Nanobody substitutions against a DUF488 family protein

The target is a DUF488 family protein from the Terrabacteria group: MSILLRRIYDENKTLGGHRVLIDRVWPRGISKEDAELDEWLKEIAPSPDLRKWFNHDPAKFNTFKEAYRKEIKANSEAQSKIQELKAVAADKRLILLFGAKDKEHNHAVVLKEIIEDK

The starting nanobody, numbered sequentially along its chain, is: EVQLVESGGGVVQPGRSLRLSCAASGFTFSYYSMHWVRQAPGKGLEWIGNIALSGRARYNPSLKSLVTISRDDSTNTLYLQMNSLRAEDTAIYYCARGVYSLGRLRFFSYWGKGTLVTVSS

Here is the predicted structure of the unmutated complex.
Amino acid sequence: MSILLRRIYDENKTLGGHRVLIDRVWPRGISKEDAELDEWLKEIAPSPDLRKWFNHDPAKFNTFKEAYRKEIKANSEAQSKIQELKAVAADKRLILLFGAKDKEHNHAVVLKEIIEDK
Amino acid sequence: EVQLVESGGGVVQPGRSLRLSCAASGFTFSYYSMHWVRQAPGKGLEWIGNIALSGRARYNPSLKSLVTISRDDSTNTLYLQMNSLRAEDTAIYYCARGVYSLGRLRFFSYWGKGTLVTVSS
């Protein structure tokens, strides 16, 4: 399984991957043309309330993980999409794009773990 | 629930042009790359091309001079323009939402019913 996490503001785009934005809000200052996304999976992002509560606070990250996993488990469309992403990642590079500055404490890290069955 | 409905198929003379439509519903169309795929009688599925959410299209190299893919996000509609049609273009044409990888149609989760195009010499 090949899953790459990239901050959309910091990436040096290269060919060879399925590019998926997993933020609920479109990244400010980036056009759809420049983003070169294959999918924008708005519905897989944490709820607005959870994102607001978390506010990228590392001390809250473990609690955030549990809450986000529960949101995904309760969402049949998100679960279906995760099965599709698992199949993609088994065959080609899956690139999960996110906007958060903290590259270690964000929802992309959690989503990667979910797709990898960890 | 995701629905994709193709239309515009029919019998057409060789050398003519035809435009197919795909009406999408049940999802936010503008967030997805969309694909056209066809299946000629007695043959496997052939990827025609896709169009990204940016509006940039990519094509099967063997077909790129014959087809143009476009989208209208305001009407949730995907289009396939086919020009200079030949008998070998006779096929069922499908629109699909999914992922095309390594020259393969492995990850198409949602498909239309298809629309038949017959090019009659």

All structures and binding outcomes here are computed predictions, not measurements.

Is S109→Y, in the binder's CDR3, likely to harm binding? Prediction: No, it is likely beneficial. The starting nanobody has no reliable placement on the target, whereas this design docks with Y109 against target E84. The broad ring probably supplies a packing surface that serine is too small to offer. This design becomes the current lead.

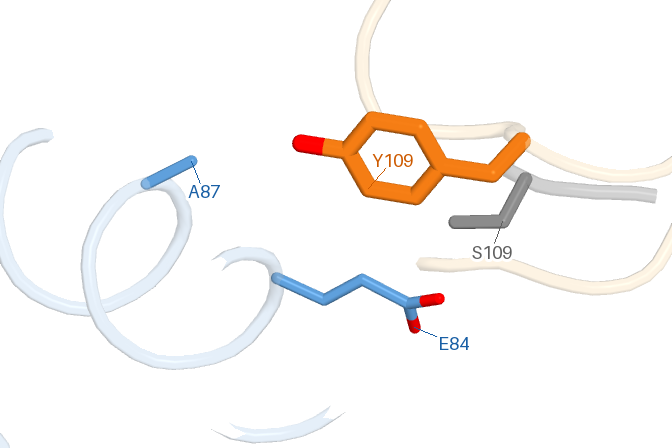
S109→Y near target E84 and A87, with the old side chain gray, the new one orange and target residues blue. The close-ups each come from a single predicted structure, whose polar contacts are dashed; some don't hold up in repeat predictions, and the text doesn't count them.

Does Y31→E + R104→K make the binder less effective? Prediction: Yes, less effective. In the current lead, CDR1 Y31 forms a backbone-to-backbone hydrogen bond with target W40 and rests against W40 and K42, while CDR3 R104 makes a salt bridge to target D91. The variant has no dependable pose. Lysine keeps the positive charge, so losing the aromatic ring is the likelier cause, though this pair alone cannot show it.

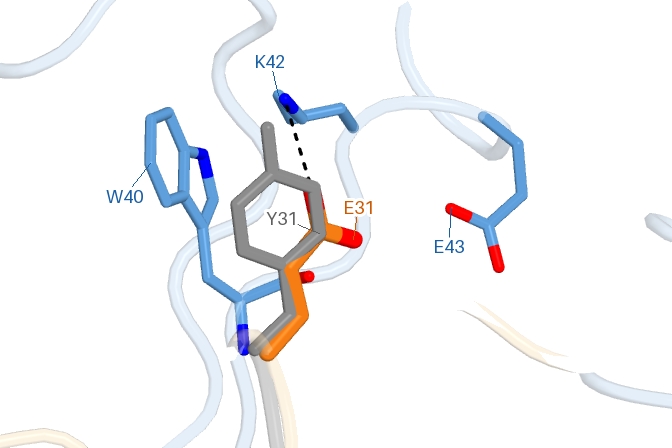
Y31→E beside target W40, K42 and E43.

Is the R58→N variant expected to bind more strongly? Prediction: No, it appears to bind more weakly. R58, in the binder's CDR2, has no consistent target contact, yet docking becomes uncertain with the shorter, neutral asparagine. The contacts do not explain this result.

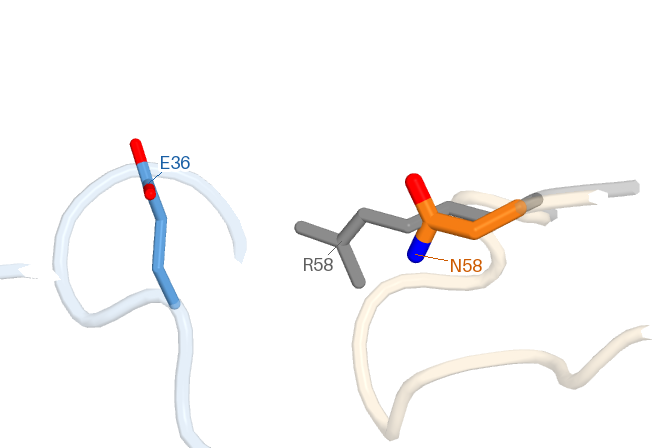
R58→N with target E36.

Does V99→L + Y109→N show enhanced affinity over the current lead? Prediction: No, diminished. Both positions lie in CDR3, where V99 nestles against target H18 and V88, and Y109 against target E84. Enlarging the first and removing the ring from the second leaves no convincing pose. Either substitution could be disturbing the packing.

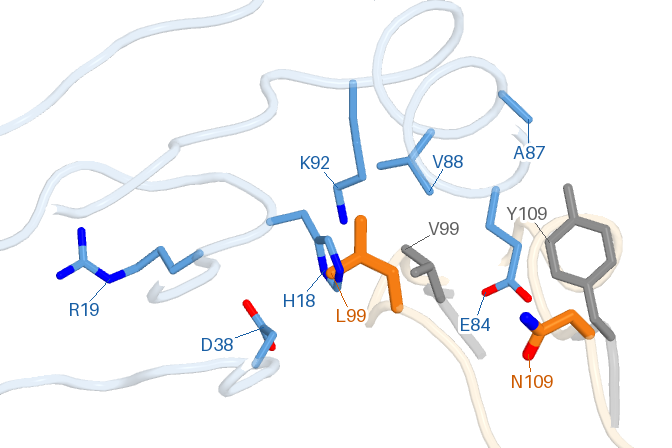
V99→L + Y109→N laid onto the current lead's pose, near target H18, E84 and V88.

Can I order R56→D without worrying about losing binding? Prediction: No, binding likely drops. CDR2 R56 forms a salt bridge with target E36, and the aspartate design cannot be placed reliably. Reversing the charge probably turns an attraction into a repulsion.

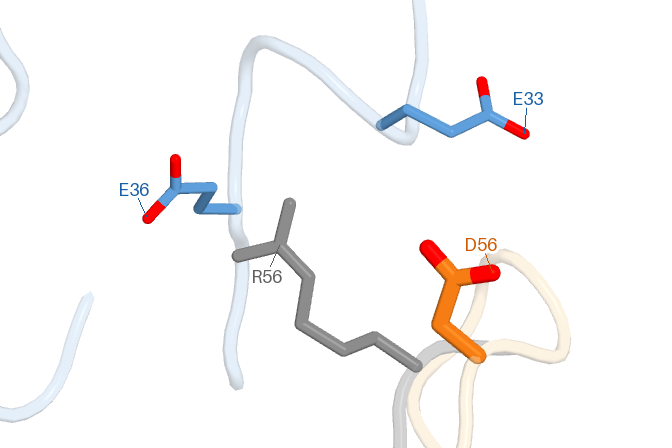
R56→D near target E33 and E36.

Is L53→V likely to be harmful to binding? Prediction: Yes, likely harmful. CDR2 L53 lies against target L37 and D38, and with valine the binder finds no settled position. Valine is still hydrophobic, but it is shorter and may not reach that surface.

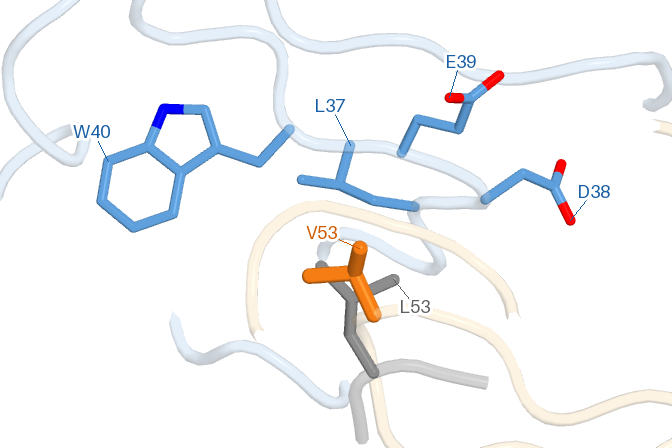
L53→V beside target L37, D38, E39 and W40.

Does Y32→R render the binder less effective? Prediction: Yes, far less effective. CDR1 Y32 packs against target E39 and L41, while the arginine design has no trustworthy pose. A positive charge might seem suited to the nearby glutamate, but the site appears to depend more on the flat ring of tyrosine.

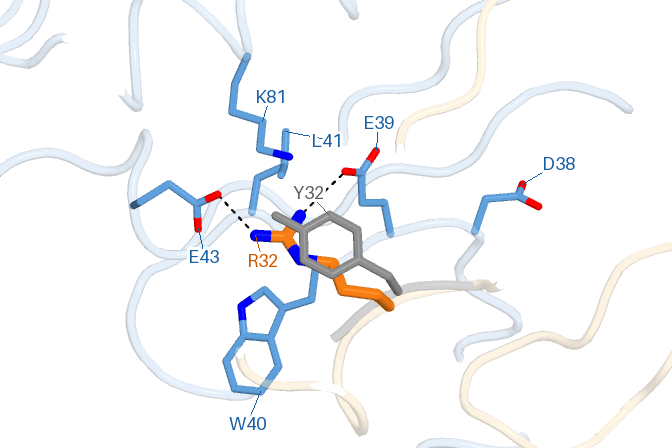
Y32→R near target E39, W40 and L41.

Is the L53→V + F107→E variant predicted to bind more strongly? Prediction: No, it appears to bind much more weakly. The design shortens binder L53, which touches target L37 and D38, and replaces CDR3 F107, which covers target A87 and D91. No clear docking remains. The loss exceeds that of L53→V alone, suggesting a further cost from trading the ring for a negative charge beside target D91.

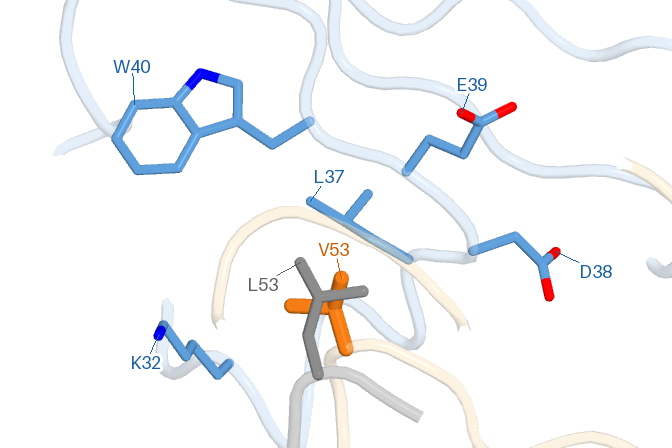
L53→V with target K32, L37, D38 and W40.

Does V99→L alone enhance affinity over the current lead? Prediction: No, affinity is greatly diminished. Binder V99 fits against target H18 and V88, and leucine is enough to leave the pose unresolved. It adds only one carbon but also branches differently, so the site probably has tight limits on size and shape.

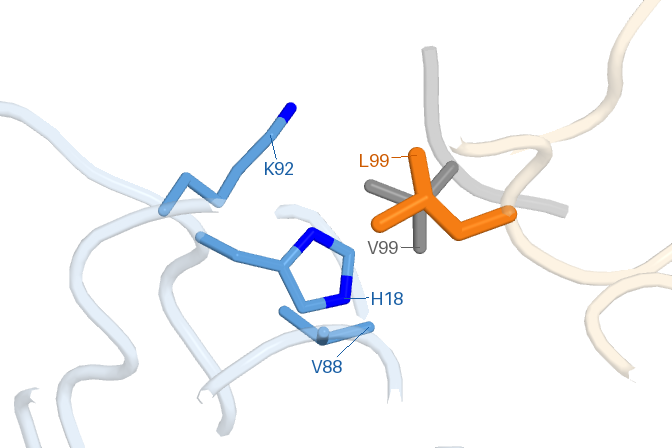
V99→L among target H18, V88 and K92.

Can I order V99→Q + F107→E and expect to keep binding? Prediction: No, binding likely falls. Two nonpolar CDR3 side chains become polar: V99, which meets target H18 and V88, and F107, which meets target A87 and D91. The design does not dock convincingly. Burying polar groups is generally costly, but the share of each substitution is unknown.

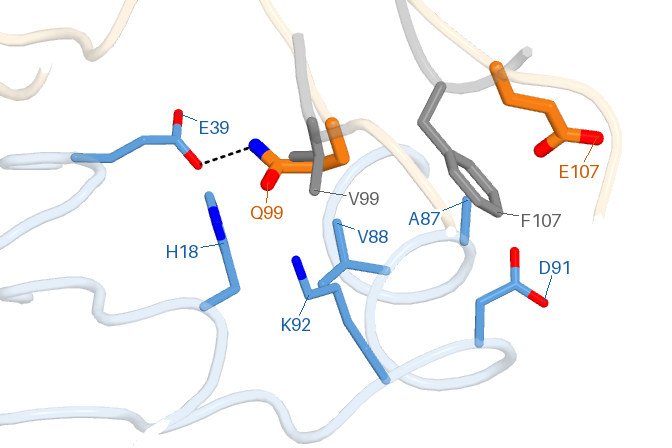
V99→Q + F107→E near target H18, A87, V88 and D91.

Is R104→K on its own likely to harm binding? Prediction: No, likely neutral. Lysine preserves the salt bridge that arginine makes with target D91, so either positive side chain seems to serve. This points to Y31→E as the damaging part of the earlier pair. The current lead stays as it is, carrying only S109→Y.

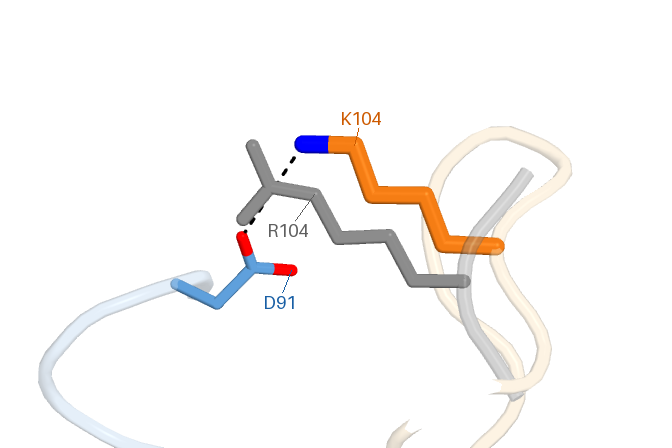
R104→K beside target D91.

Does Y109→L make the binder less effective? Prediction: Yes, much less effective. Binder Y109 rests on target E84, and leucine leaves the complex without a reliable arrangement. Since serine also fares worse here, tyrosine's flat shape or polar tip may provide something that hydrophobic bulk alone cannot.

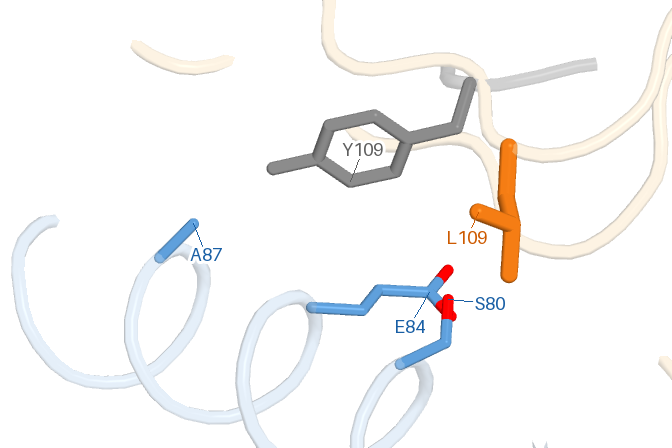
Y109→L near target S80, E84 and A87.

Is the L53→M variant expected to bind more tightly? Prediction: No, it appears comparable. Where leucine touches target L37 and D38, methionine lies against target L37, E39 and W40, and its backbone hydrogen-bonds to target K32. Elsewhere, binder S101 loses its hydrogen bond to target D91, so gains and losses may cancel. Methionine seems to have the reach that valine lacks, but it is not carried forward.

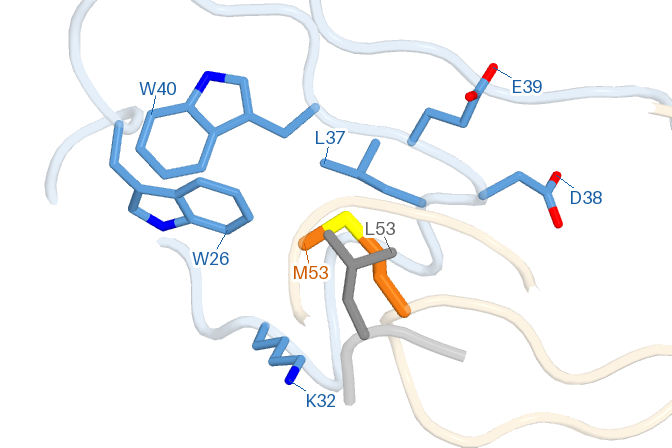
L53→M among target K32, L37, D38, E39 and W40.

Does Y31→L + S33→E show higher affinity than the current lead? Prediction: No, far lower. These CDR1 residues pair their backbones with the target's, Y31 with target W40 and S33 with target D38. S33 makes another hydrogen bond to that same residue's backbone, and Y31 leans on target W40 and K42. The variant has no well-defined pose. Glutamate may crowd the pairing and leucine may replace the ring poorly, but the effects cannot be separated.

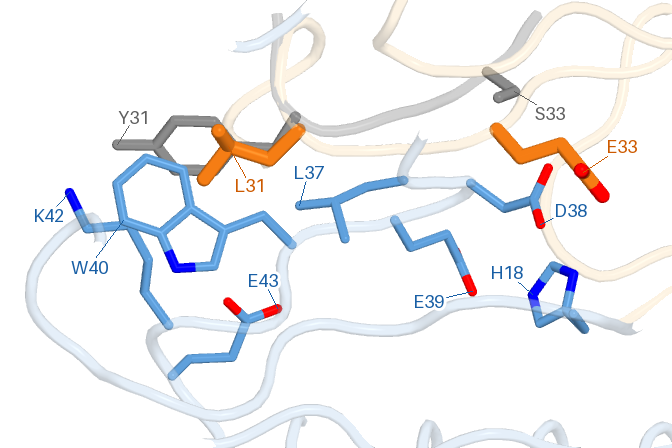
Y31→L + S33→E alongside target D38, W40 and K42.

Can I order L102→E without fear of losing binding? Prediction: Yes, binding should improve. Neither leucine nor glutamate makes a lasting target contact from this CDR3 position, but binder F107 gains packing against target V88. The benefit may be indirect, perhaps through a shift in the loop. L102→E joins S109→Y in the current lead.

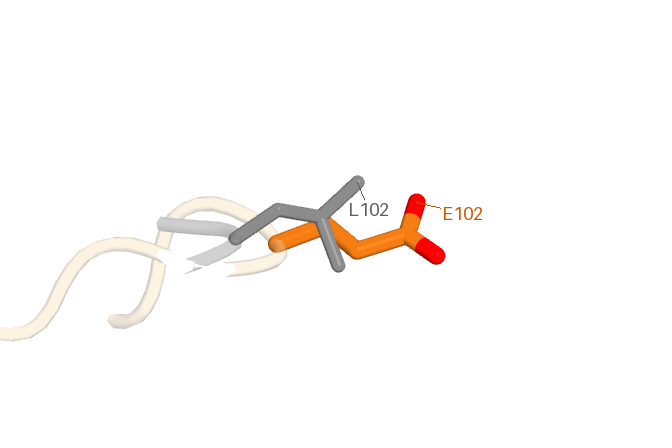
L102→E, with no target residue close enough to be drawn.

Is A57→T + V99→L likely to hurt binding? Prediction: Yes, it is likely very harmful. CDR2 A57 has no regular partner on the target, whereas CDR3 V99 sits against target H18 and V88. Docking again becomes uncertain. V99→L alone gives a large predicted loss and could account for this one, leaving the effect of A57→T unknown.

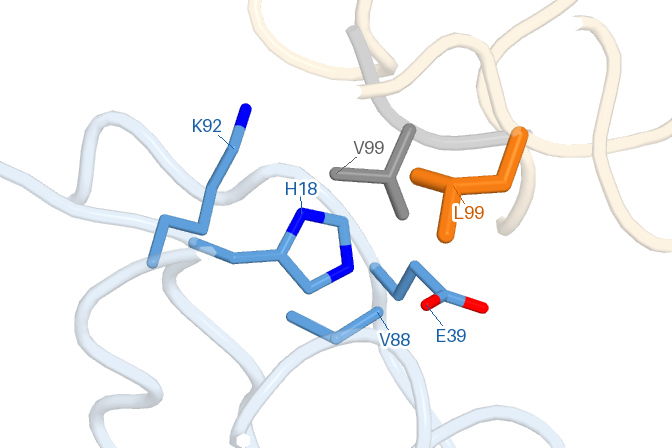
V99→L near target H18, E39, V88 and K92.

Does S54→E render the binder less effective? Prediction: Yes, less effective. Both serine and glutamate at this CDR2 position touch target K32 and E33, so no lost contact explains the drop. One possibility is that the added negative charge sits poorly near target E33 and E36.

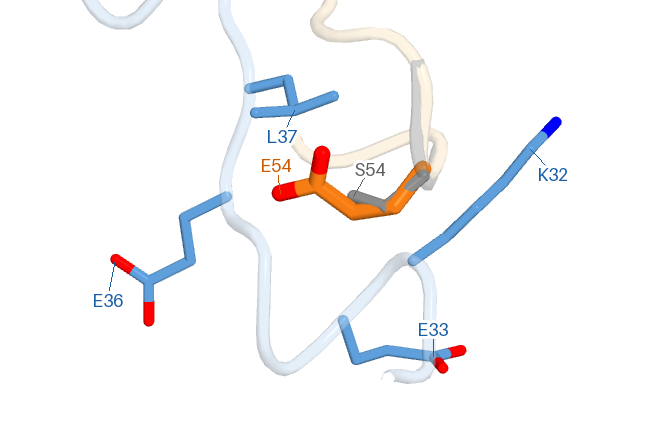
S54→E beside target K32, E33 and E36.

Is the A52→R + R104→K variant predicted to bind more strongly? Prediction: Yes, it appears to bind far more strongly. CDR2 A52 only grazes target L37, whereas arginine reaches target E36 and D38 and forms salt bridges with both. Binder K104 retains the packing and salt bridge that R104 has with target D91. Because R104→K alone is about neutral in an earlier lead, A52→R probably supplies the gain. Both substitutions are kept.

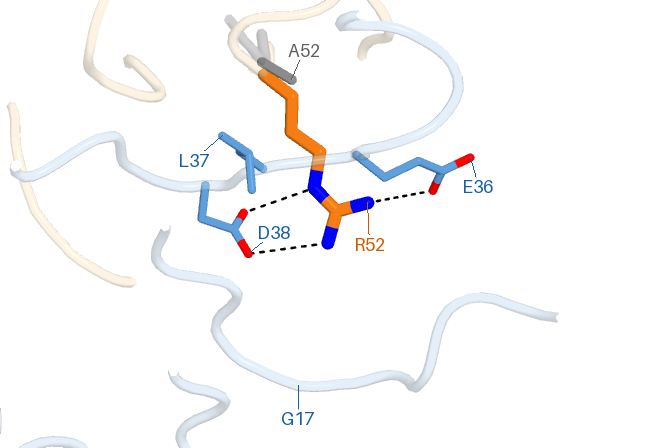
A52→R near target E36, L37 and D38.

The best design overall carries A52→R + L102→E + R104→K + S109→Y. It has a confidently modelled interface and is predicted to bind far better than the starting nanobody. Its sequence is: EVQLVESGGGVVQPGRSLRLSCAASGFTFSYYSMHWVRQAPGKGLEWIGNIRLSGRARYNPSLKSLVTISRDDSTNTLYLQMNSLRAEDTAIYYCARGVYSEGKLRFFYYWGKGTLVTVSS

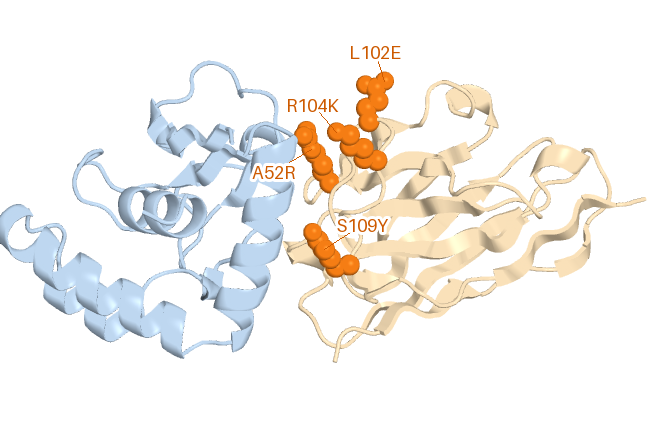
The whole final complex, with the target pale blue, the binder pale orange and side chains that differ from the start as orange spheres.

The predictions favor a binder whose CDR1 pairs backbone to backbone with target D38 and W40, with tyrosines at binder positions 31 and 32 and a small serine at 33, although 31 and 33 are varied only in combinations. In CDR2, they favor arginines at 52 and 56, both facing target E36 and the first also reaching target D38. Binder position 53 does best with a long hydrophobic side chain, either leucine or methionine.

In CDR3, the predictions favor a compact valine at 99 against target H18 and V88, phenylalanine at 107 over target A87, V88 and D91, and tyrosine at 109 on target E84. Either arginine or lysine at 104 suits target D91, which binder S101 and R106 also engage. Glutamate is preferred to leucine at binder position 102 despite making no steady contact.

The models argue against negative charge near the target's acidic residues, as at binder positions 54, 56 and probably 107. They also disfavor removing the interface's aromatic rings, enlarging binder V99, shortening binder L53, or exchanging binder R58 for asparagine.